Mutating an antibody Fv against a bacterial decarboxylase

A helical glutamate, approached by both antibody chains, marks this site on the target, 2-oxo-4-hydroxy-4-carboxy-5-ureidoimidazoline decarboxylase from Pseudomonadota. Every structure and outcome here is a computed prediction, and none comes from an experiment.

Target sequence: MSVSDGRRMSLTELNALPGDELVRRLGSVFEHSPWVAEGAGAARPFADFDAAHAAMMSVVLARSVDDQIAFLRAHPRLASRSRREAALAVESQAEQKAAGLDGVEEEKGELLDLLNRQYEERFGFPFIIAARENTIDSIIEALRRRMTASRDEEIAEALRQIATITRWRLGDLLETER

Starting design: VH: EVQLQQSGAELVKPGASVKLSCTASGFSITDYSIHWVKQRPEQGLEWIGRINAENSHTKYDPKFQGKATITADTSSNTAYLQLSSLTSEDTAVYYCARLFYTSYWGQGTTLTVSS VL: DIVLTQSQKFMSTSVGDRVSVTCKASQNILYFLAWYQQKPGQSPKALIYSAVQRQSGVPDRFTGSGSGTDFTLTISNVQSEDLAEYFCQQFFSFPLTFGGGTKLEIK

Predicted starting complex, target first:
Amino acid sequence: MSVSDGRRMSLTELNALPGDELVRRLGSVFEHSPWVAEGAGAARPFADFDAAHAAMMSVVLARSVDDQIAFLRAHPRLASRSRREAALAVESQAEQKAAGLDGVEEEKGELLDLLNRQYEERFGFPFIIAARENTIDSIIEALRRRMTASRDEEIAEALRQIATITRWRLGDLLETER
Amino acid sequence: EVQLQQSGAELVKPGASVKLSCTASGFSITDYSIHWVKQRPEQGLEWIGRINAENSHTKYDPKFQGKATITADTSSNTAYLQLSSLTSEDTAVYYCARLFYTSYWGQGTTLTVSS
Amino acid sequence: DIVLTQSQKFMSTSVGDRVSVTCKASQNILYFLAWYQQKPGQSPKALIYSAVQRQSGVPDRFTGSGSGTDFTLTISNVQSEDLAEYFCQQFFSFPLTFGGGTKLEIK
């Protein structure tokens, strides 16, 4: 995924992009899932920020549960700092820096790695949480709490977190916040 | 085929307890939480709680704490709702369900609490 | 707890009409709302999940719309078999909660 040209685009610009350019400009919003931007393009012109985000989420939510699990599996694990840095796209690294995860004490980082592995063994996809809303301590607590959920409950929770994360990412790319 | 088969209607006296059952077929209750929902005549649906049968972890609406106990038996693929200290306010239809995404509901069990 | 308000308790219609049932959430629940249909003497039946997604086997005349706090179930070309009570339900957070219901009646 290429980094944007450093300038936010307007909704009018987004609505006018050729299909391949739309995918390029929005491809980082959904982790390793450019098909989401491709599918959302059919709903253009978007009336506002919320409509654009809703169109993208609808592409994911219209898929079968098996496809949704595959989509979740495409997300990077919140693993050790060194592993996370090697595996993450630029936008994902920035989000983790904003939450203070790159400055976390090594002991908490190793605990987070252990809990992430346990979570992934249990559910078959990586732990997904909107890091901007959470501290390292609240992330650890959420991991422990969410470990008690059934798989269907946790798929729904992961998709709720994706909606929050992607709304922030789309807001970072567009001039209008929503 | 996904089905939730509930136990039959119950007529019980005030003060008694009752245990309603919900047997799943077409899926394992260790894979999907079983929810219980109360419906009184001409009234809305009230979520009672749910059980994750894999680890027996439960959650309840606070209104049903102390009234309802949800359990499960994974060997029979069956969830249970026990209601204690019955009063006329407990007269209702009780559903078990899988919720989230595509939902599936049992046929309902009518409980009548009468002297 | 998240409160779901269906302001209309009753709606009257005729076959062939278009009707809209509304549901308002007490807080932003994004897209995590379902719609159910319940006919007299029957269990609830799922119509819509995730605010806008029609469950398999549900006729195209049922559509869900909205996000955040304001949600709508629209029934176009109403049929006699659509006469039922309609409920919204949120699955954003526990405890799960339901709207109070809207009864759709024949004129």

Binder residues carry HC (heavy chain) or LC (light chain), and residues without either label belong to the target. Numbering is sequential along each chain.

At the start, the glutamate, E153, meets HC S33, HC R50, HC F100 and LC F94. CDR-H2 lies along T148 to S150, while the light chain covers L61 and R160. Each candidate is made from, and compared with, the current lead, initially the starting design.

1. Would you expect LC F94Y to help this binder engage the target? Prediction: No, it should hinder engagement. LC F94, in CDR-L3, rests against E153. Tyrosine keeps the ring and adds a hydroxyl, which may lack room or a partner there. The variant has no reliable modelled pose to confirm this, and the starting design stays.

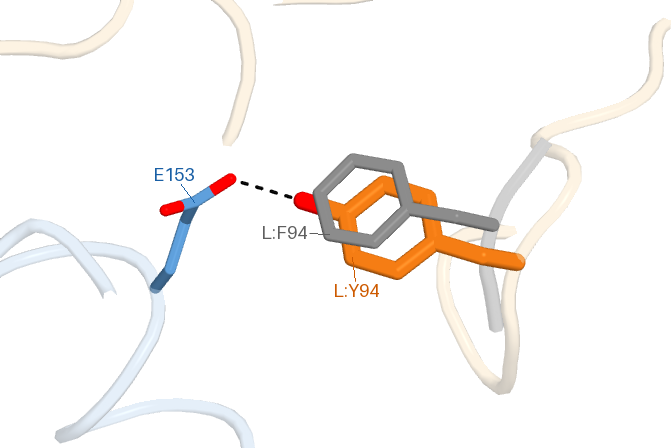
LC F94Y beside E153, with the old side chain gray, the new one orange and target residues blue. In every panel, a dashed line is a polar contact in that particular model; the text counts only contacts that most of the models share.

2. True or false: HC R50K/N52R with LC Q53R/F92Q would outperform the current lead in predicted binding. Prediction: False, it would fall far short. In the lead, HC R50 forms a salt bridge with E153, and HC N52 hydrogen-bonds to the backbone of T148 and A149. LC Q53 lies against A62, and LC F92 against R160. The variant cannot be placed with confidence. A long arginine may crowd CDR-H2, but no single mutation can be blamed.

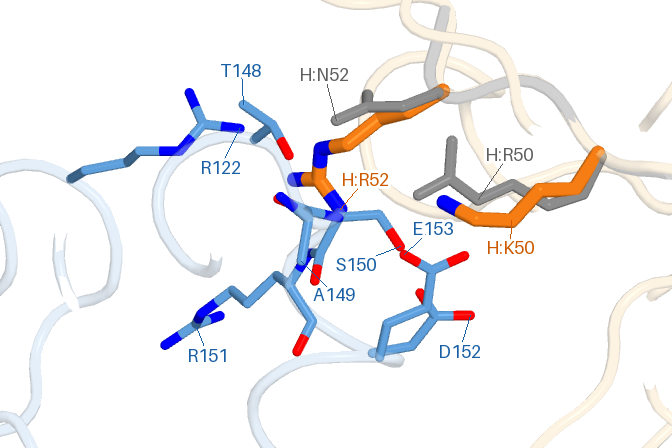
HC R50K/N52R near T148 to E153, overlaid on the lead's pose.

3. Choose one label for HC F100W with LC F32R: beneficial, detrimental, or neutral. Prediction: Strongly detrimental. HC F100, in CDR-H3, covers E153 and A156, while LC F32, in CDR-L1, contacts L159 and R160. The new contacts are uncertain. Tryptophan could be too bulky, and arginine would bring a positive charge beside the positive R160.

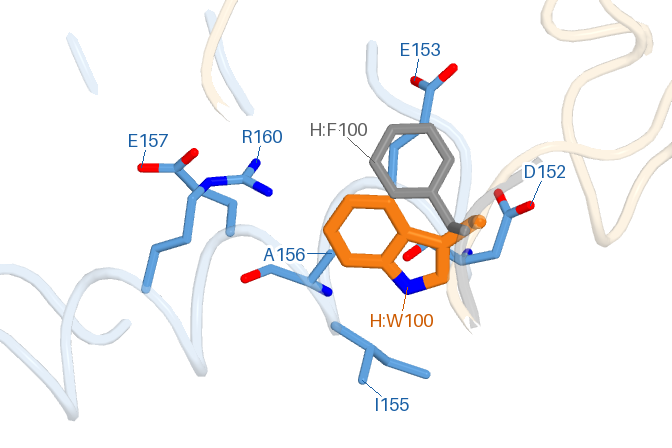
HC F100W near E153, A156 and R160, overlaid on the lead's pose.

4. Should HC R50K with LC Q53D help engagement? Prediction: No, it should hinder it greatly, and no dependable pose emerges. Lysine keeps the charge of HC R50 but lacks the flat guanidinium group that can meet both carboxylate oxygens of E153. In CDR-L2, aspartate puts a charge beside the nonpolar A62. Either change could be responsible.

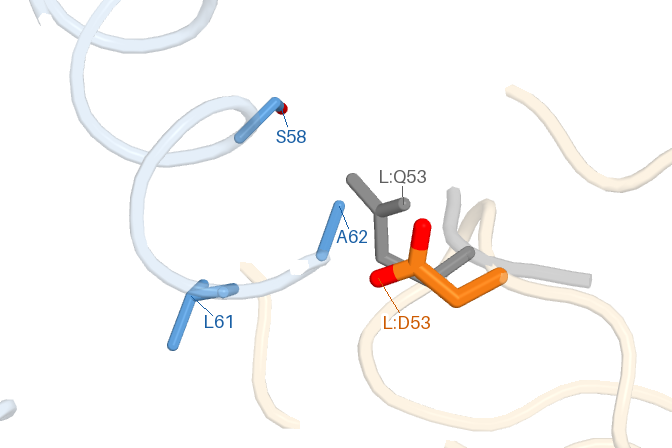
LC Q53D with S58, L61 and A62.

5. True or false: the HC R50H variant is expected to bind better than the current lead. Prediction: False, it would do far worse. This mutation isolates the CDR-H2 partner of E153. Histidine is shorter than arginine and mostly uncharged at neutral pH, so a lost salt bridge is the likely cause, though the variant's placement is unresolved.

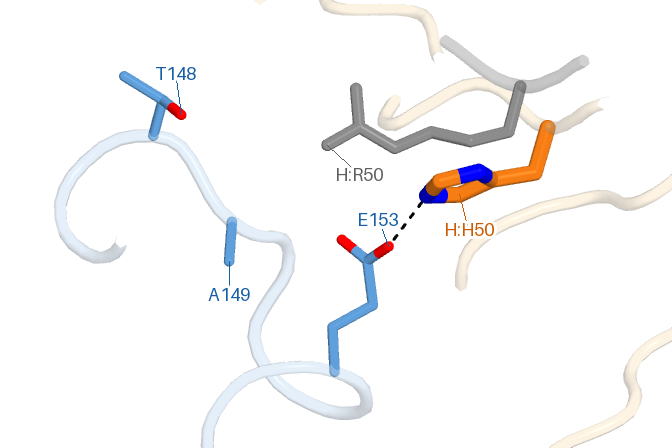
HC R50H with T148, A149 and E153.

6. Is HC E54P/H57S beneficial, detrimental, or neutral? Prediction: Detrimental. Both positions are in CDR-H2, where HC E54 forms a salt bridge with R122 and HC H57 leans on T148. Proline removes the charge and restricts the backbone, while serine offers less packing surface. Either might matter, and there is no trustworthy pose to consult.

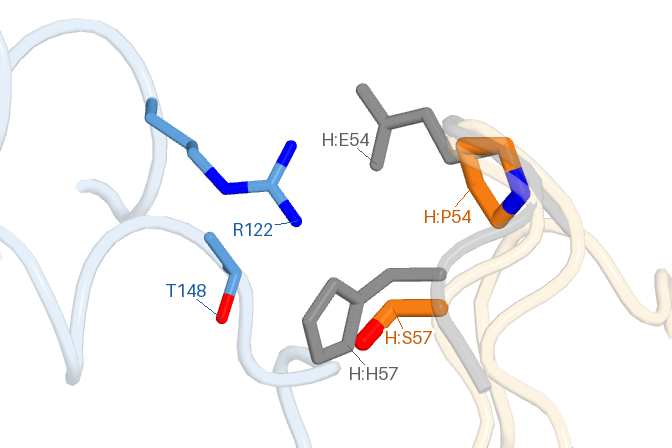
HC E54P/H57S with R122 and T148.

7. Would you expect HC N52H/L99R to improve engagement? Prediction: No, it should weaken it. HC N52 sits close to T148, A149 and S150, where a ring may fit poorly. HC L99, in CDR-H3, only grazes D152. An arginine near that aspartate looks attractive, but the model finds no convincing arrangement, and so no evidence of a new salt bridge.

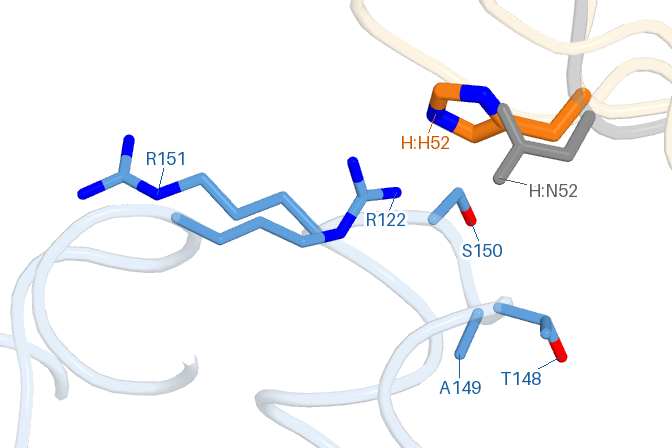
HC N52H near T148, A149 and S150, overlaid on the lead's pose.

8. True or false: HC D31E/L99G would beat the current lead in modelled binding. Prediction: False, it would trail by a wide margin. HC D31, in CDR-H1, just brushes S150 and R151, and HC L99 hardly reaches D152. These marginal contacts do not explain the loss, and the new pose is uncertain. Glycine may loosen CDR-H3, which presents HC F100 and HC Y101.

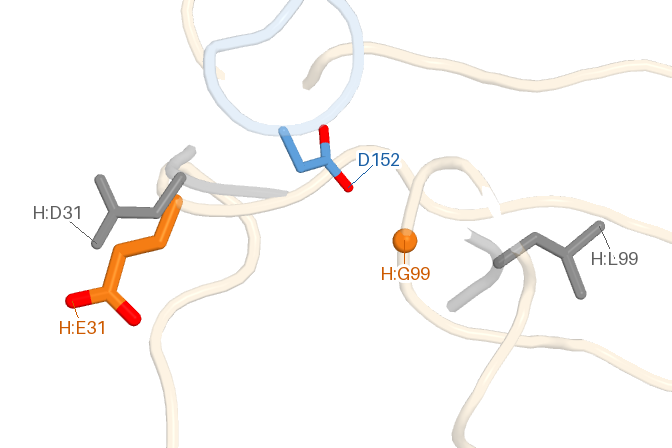
HC D31E/L99G near D152, overlaid on the lead's pose.

9. Choose one label for LC S50L/F91W: beneficial, detrimental, or neutral. Prediction: Beneficial. In CDR-L3, LC F91 hydrogen-bonds through its backbone to R160, whereas LC W91 packs against A156. In CDR-L2, LC L50 touches L61 more lightly than the serine it replaces. A broad indole over a small alanine is a plausible gain, but neither mutation is tested alone. Both pass into the new lead.

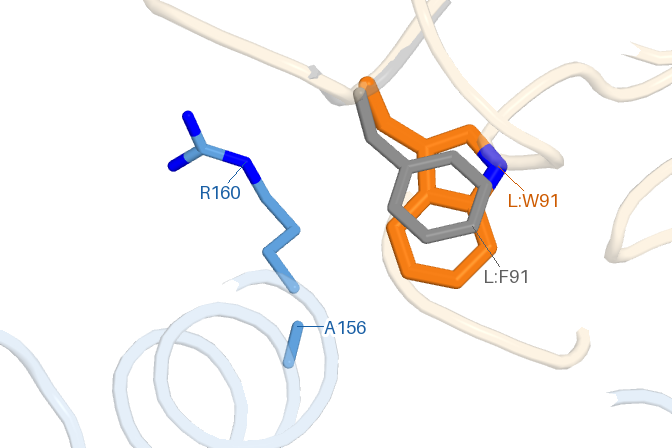
LC F91W with A156 and R160.

10. Would you expect HC N52V with LC Y31M/F32I/F92E to help the binder engage? Prediction: Yes, it should help. HC V52 gives up asparagine's hydrogen bonds and packs against A149 and S150. LC M31 loses tyrosine's bond to the A54 backbone and lies along S58 and L61. LC E92 keeps the packing and backbone hydrogen bond with R160 and adds a salt bridge. Against this, LC I32 scarcely reaches R160, where phenylalanine covers both A156 and R160. HC S33 also loses its bond to S150, and HC F100 its packing with A156. The gains apparently outweigh the losses, and all four mutations carry forward.

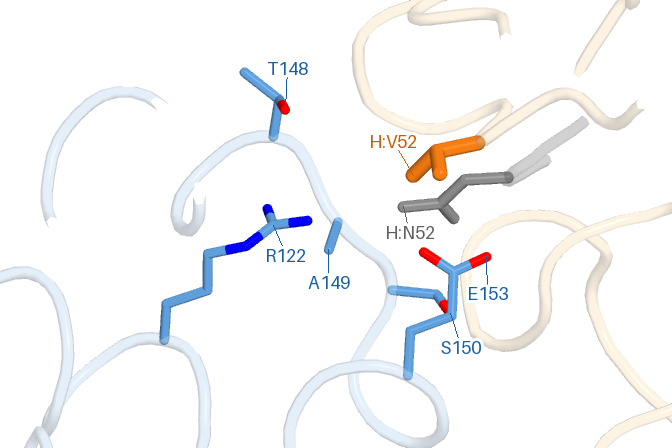
HC N52V with T148, A149 and S150.

11. True or false: HC R50F with LC L50A would outperform the current lead in computed binding. Prediction: False, it would underperform badly. LC L50 only skims L61 and Q68, whereas HC R50 still pairs with E153, a role phenylalanine cannot fill. Candidate 5 makes the lost charge the likelier cause, although the mutations come together and the variant has no settled pose.

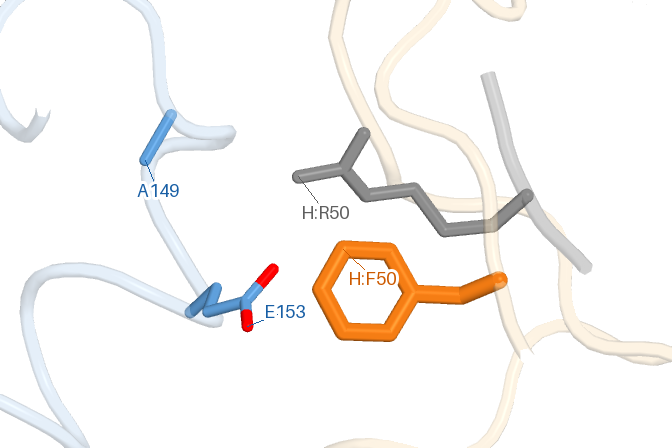
HC R50F with A149 and E153.

12. Which label fits HC N55S/Y101R with LC L50F/V52T: beneficial, detrimental, or neutral? Prediction: Neutral. HC S55 preserves the hydrogen bond to the T148 backbone. HC R101 keeps tyrosine's contact with V65 and bond to Q68, trading I155 packing for a bond to the R63 backbone. LC F50 meets L61 more fully, while LC T52 leaves A62 and just grazes S58. Nearby, LC Q53 gains packing with L61 but loses the hydrogen bonds it makes in the lead to the backbone of L61, A62 and R63. The changes seem to cancel, and none is kept.

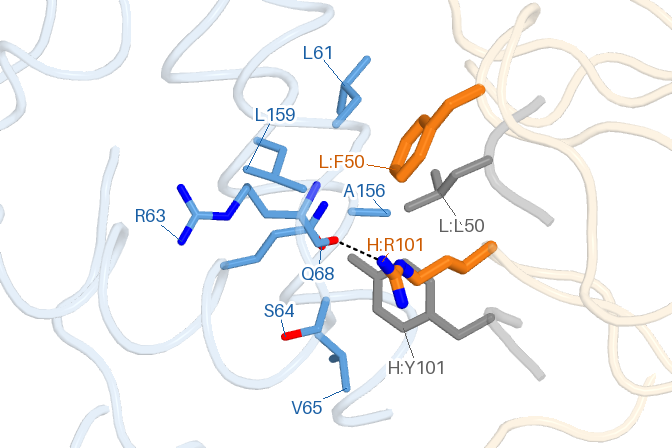
HC Y101R and LC L50F with L61, R63, V65 and Q68.

13. Should HC N55H with LC L30F/V52W/Q53T aid engagement? Prediction: No, it should hinder it severely. Rings replace HC N55 at T148, LC L30 at A163 and LC V52 at A62, which could crowd the interface. Threonine may also be too short for the backbone groups that LC Q53 reaches. Without a reliable pose or separate tests, the cause stays open.

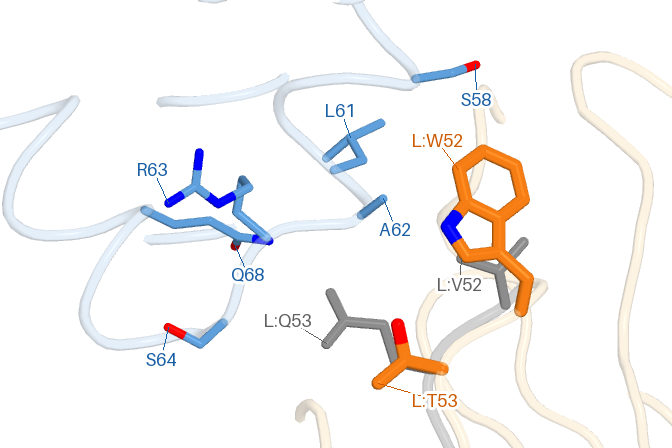
LC V52W/Q53T near L61, A62 and R63, overlaid on the lead's pose.

14. True or false: the HC V52N variant is expected to bind better than the current lead. Prediction: False, it would do much worse. This lone reversion shows that valine matters in the present background. Asparagine forms hydrogen bonds in the earlier leads, yet restoring it leaves the complex poorly defined. A compact nonpolar side chain appears to suit A149 and S150 better.

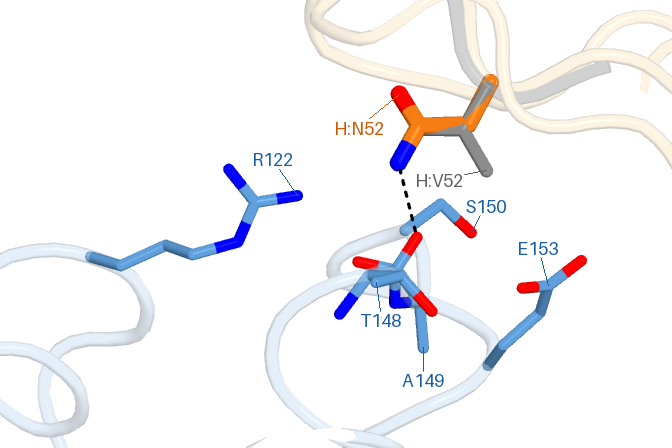
HC V52N with T148, A149 and S150.

15. Choose one label for HC S33T/H57N: beneficial, detrimental, or neutral. Prediction: Strongly detrimental. HC S33, in CDR-H1, hydrogen-bonds to E153, and threonine's extra methyl could misalign that hydroxyl. Asparagine removes the HC H57 ring from T148, as serine does in candidate 6. The new contacts cannot be assigned, and either mutation may contribute.

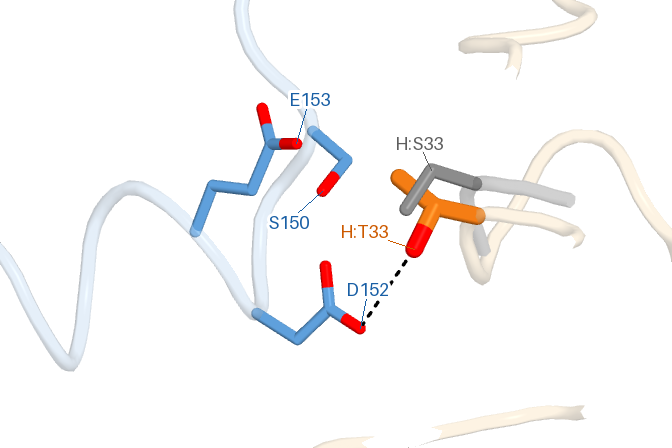
HC S33T with S150, D152 and E153.

16. Would you expect LC M31Y/Q53D to help this binder engage the target? Prediction: No, engagement should suffer greatly. A rigid ring replaces flexible LC M31 along S58 and L61. Aspartate is shorter than LC Q53, and its side chain cannot donate hydrogen bonds to backbone carbonyls around A62. The pose is uncertain, and although LC Q53D also appears in candidate 4, it is never isolated.

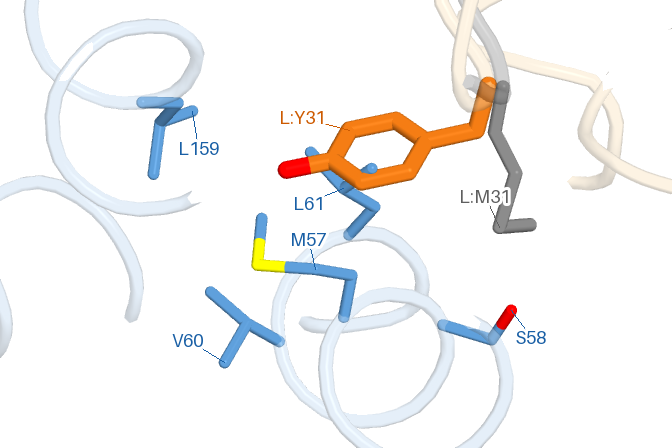
LC M31Y near M57, S58 and L61, overlaid on the lead's pose.

17. True or false: the LC I32F variant would outperform the current lead in predicted binding. Prediction: True, by a large margin. LC I32 hardly touches R160, whereas LC F32 packs against L61, A156 and R160, apparently filling the space between two helices. Candidate 10 therefore probably improves in spite of its isoleucine, showing how a favorable combination can hide a costly mutation. The phenylalanine is kept.

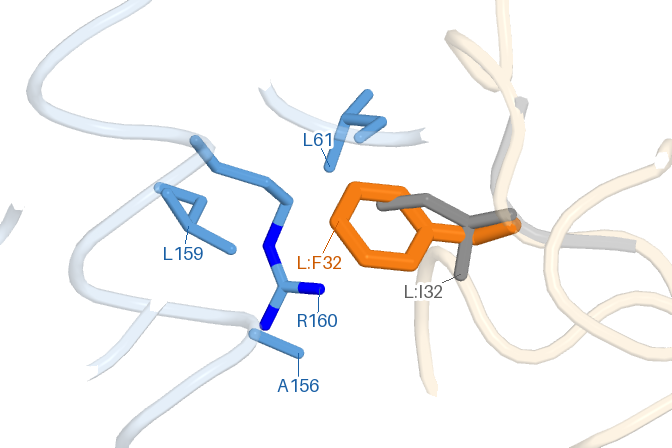
LC I32F with L61, A156, L159 and R160.

Candidate 17 is the best design overall, with a confidently modelled interface and far better predicted binding than the start. It differs from the start by HC N52V and LC Y31M/S50L/F91W/F92E.

Final design: VH: EVQLQQSGAELVKPGASVKLSCTASGFSITDYSIHWVKQRPEQGLEWIGRIVAENSHTKYDPKFQGKATITADTSSNTAYLQLSSLTSEDTAVYYCARLFYTSYWGQGTTLTVSS VL: DIVLTQSQKFMSTSVGDRVSVTCKASQNILMFLAWYQQKPGQSPKALIYLAVQRQSGVPDRFTGSGSGTDFTLTISNVQSEDLAEYFCQQWESFPLTFGGGTKLEIK

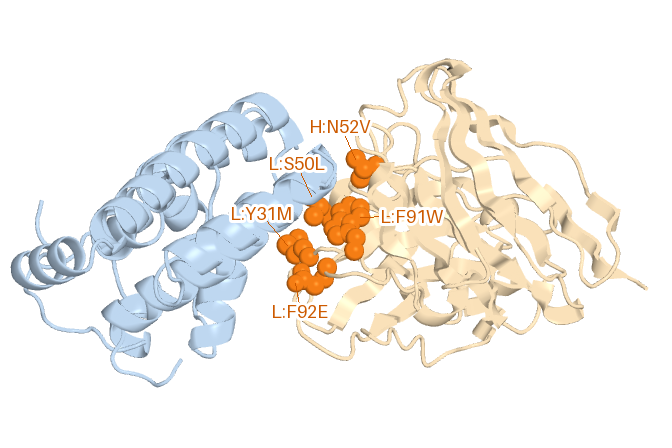
The whole final complex, with the target pale blue, the binder pale orange and side chains that differ from the start as orange spheres.

The predictions favor a binder that answers the site's charges: HC R50 opposite E153, supported by the small hydroxyl side chain of HC S33, with HC E54 opposite R122 and LC E92 opposite R160. Of these, only the arginine is tested alone, and every candidate that replaces it does far worse.

For packing, the clearest preferences are compact, nonpolar HC V52 against A149 and S150, and aromatic LC F32 between L61, A156 and R160. Beside E153, LC F94 is favored over tyrosine. The rings of HC H57, HC F100 and HC Y101, the flexible LC M31 and the amide of LC Q53 extend the interface, though their individual worth is unresolved. LC L50 and LC W91 are supported only as a pair.

The predictions disfavor combinations that put bulky residues in place of HC V52, a positive charge in place of LC F32, glycine or arginine in place of HC L99, or a charged or shorter side chain in place of LC Q53.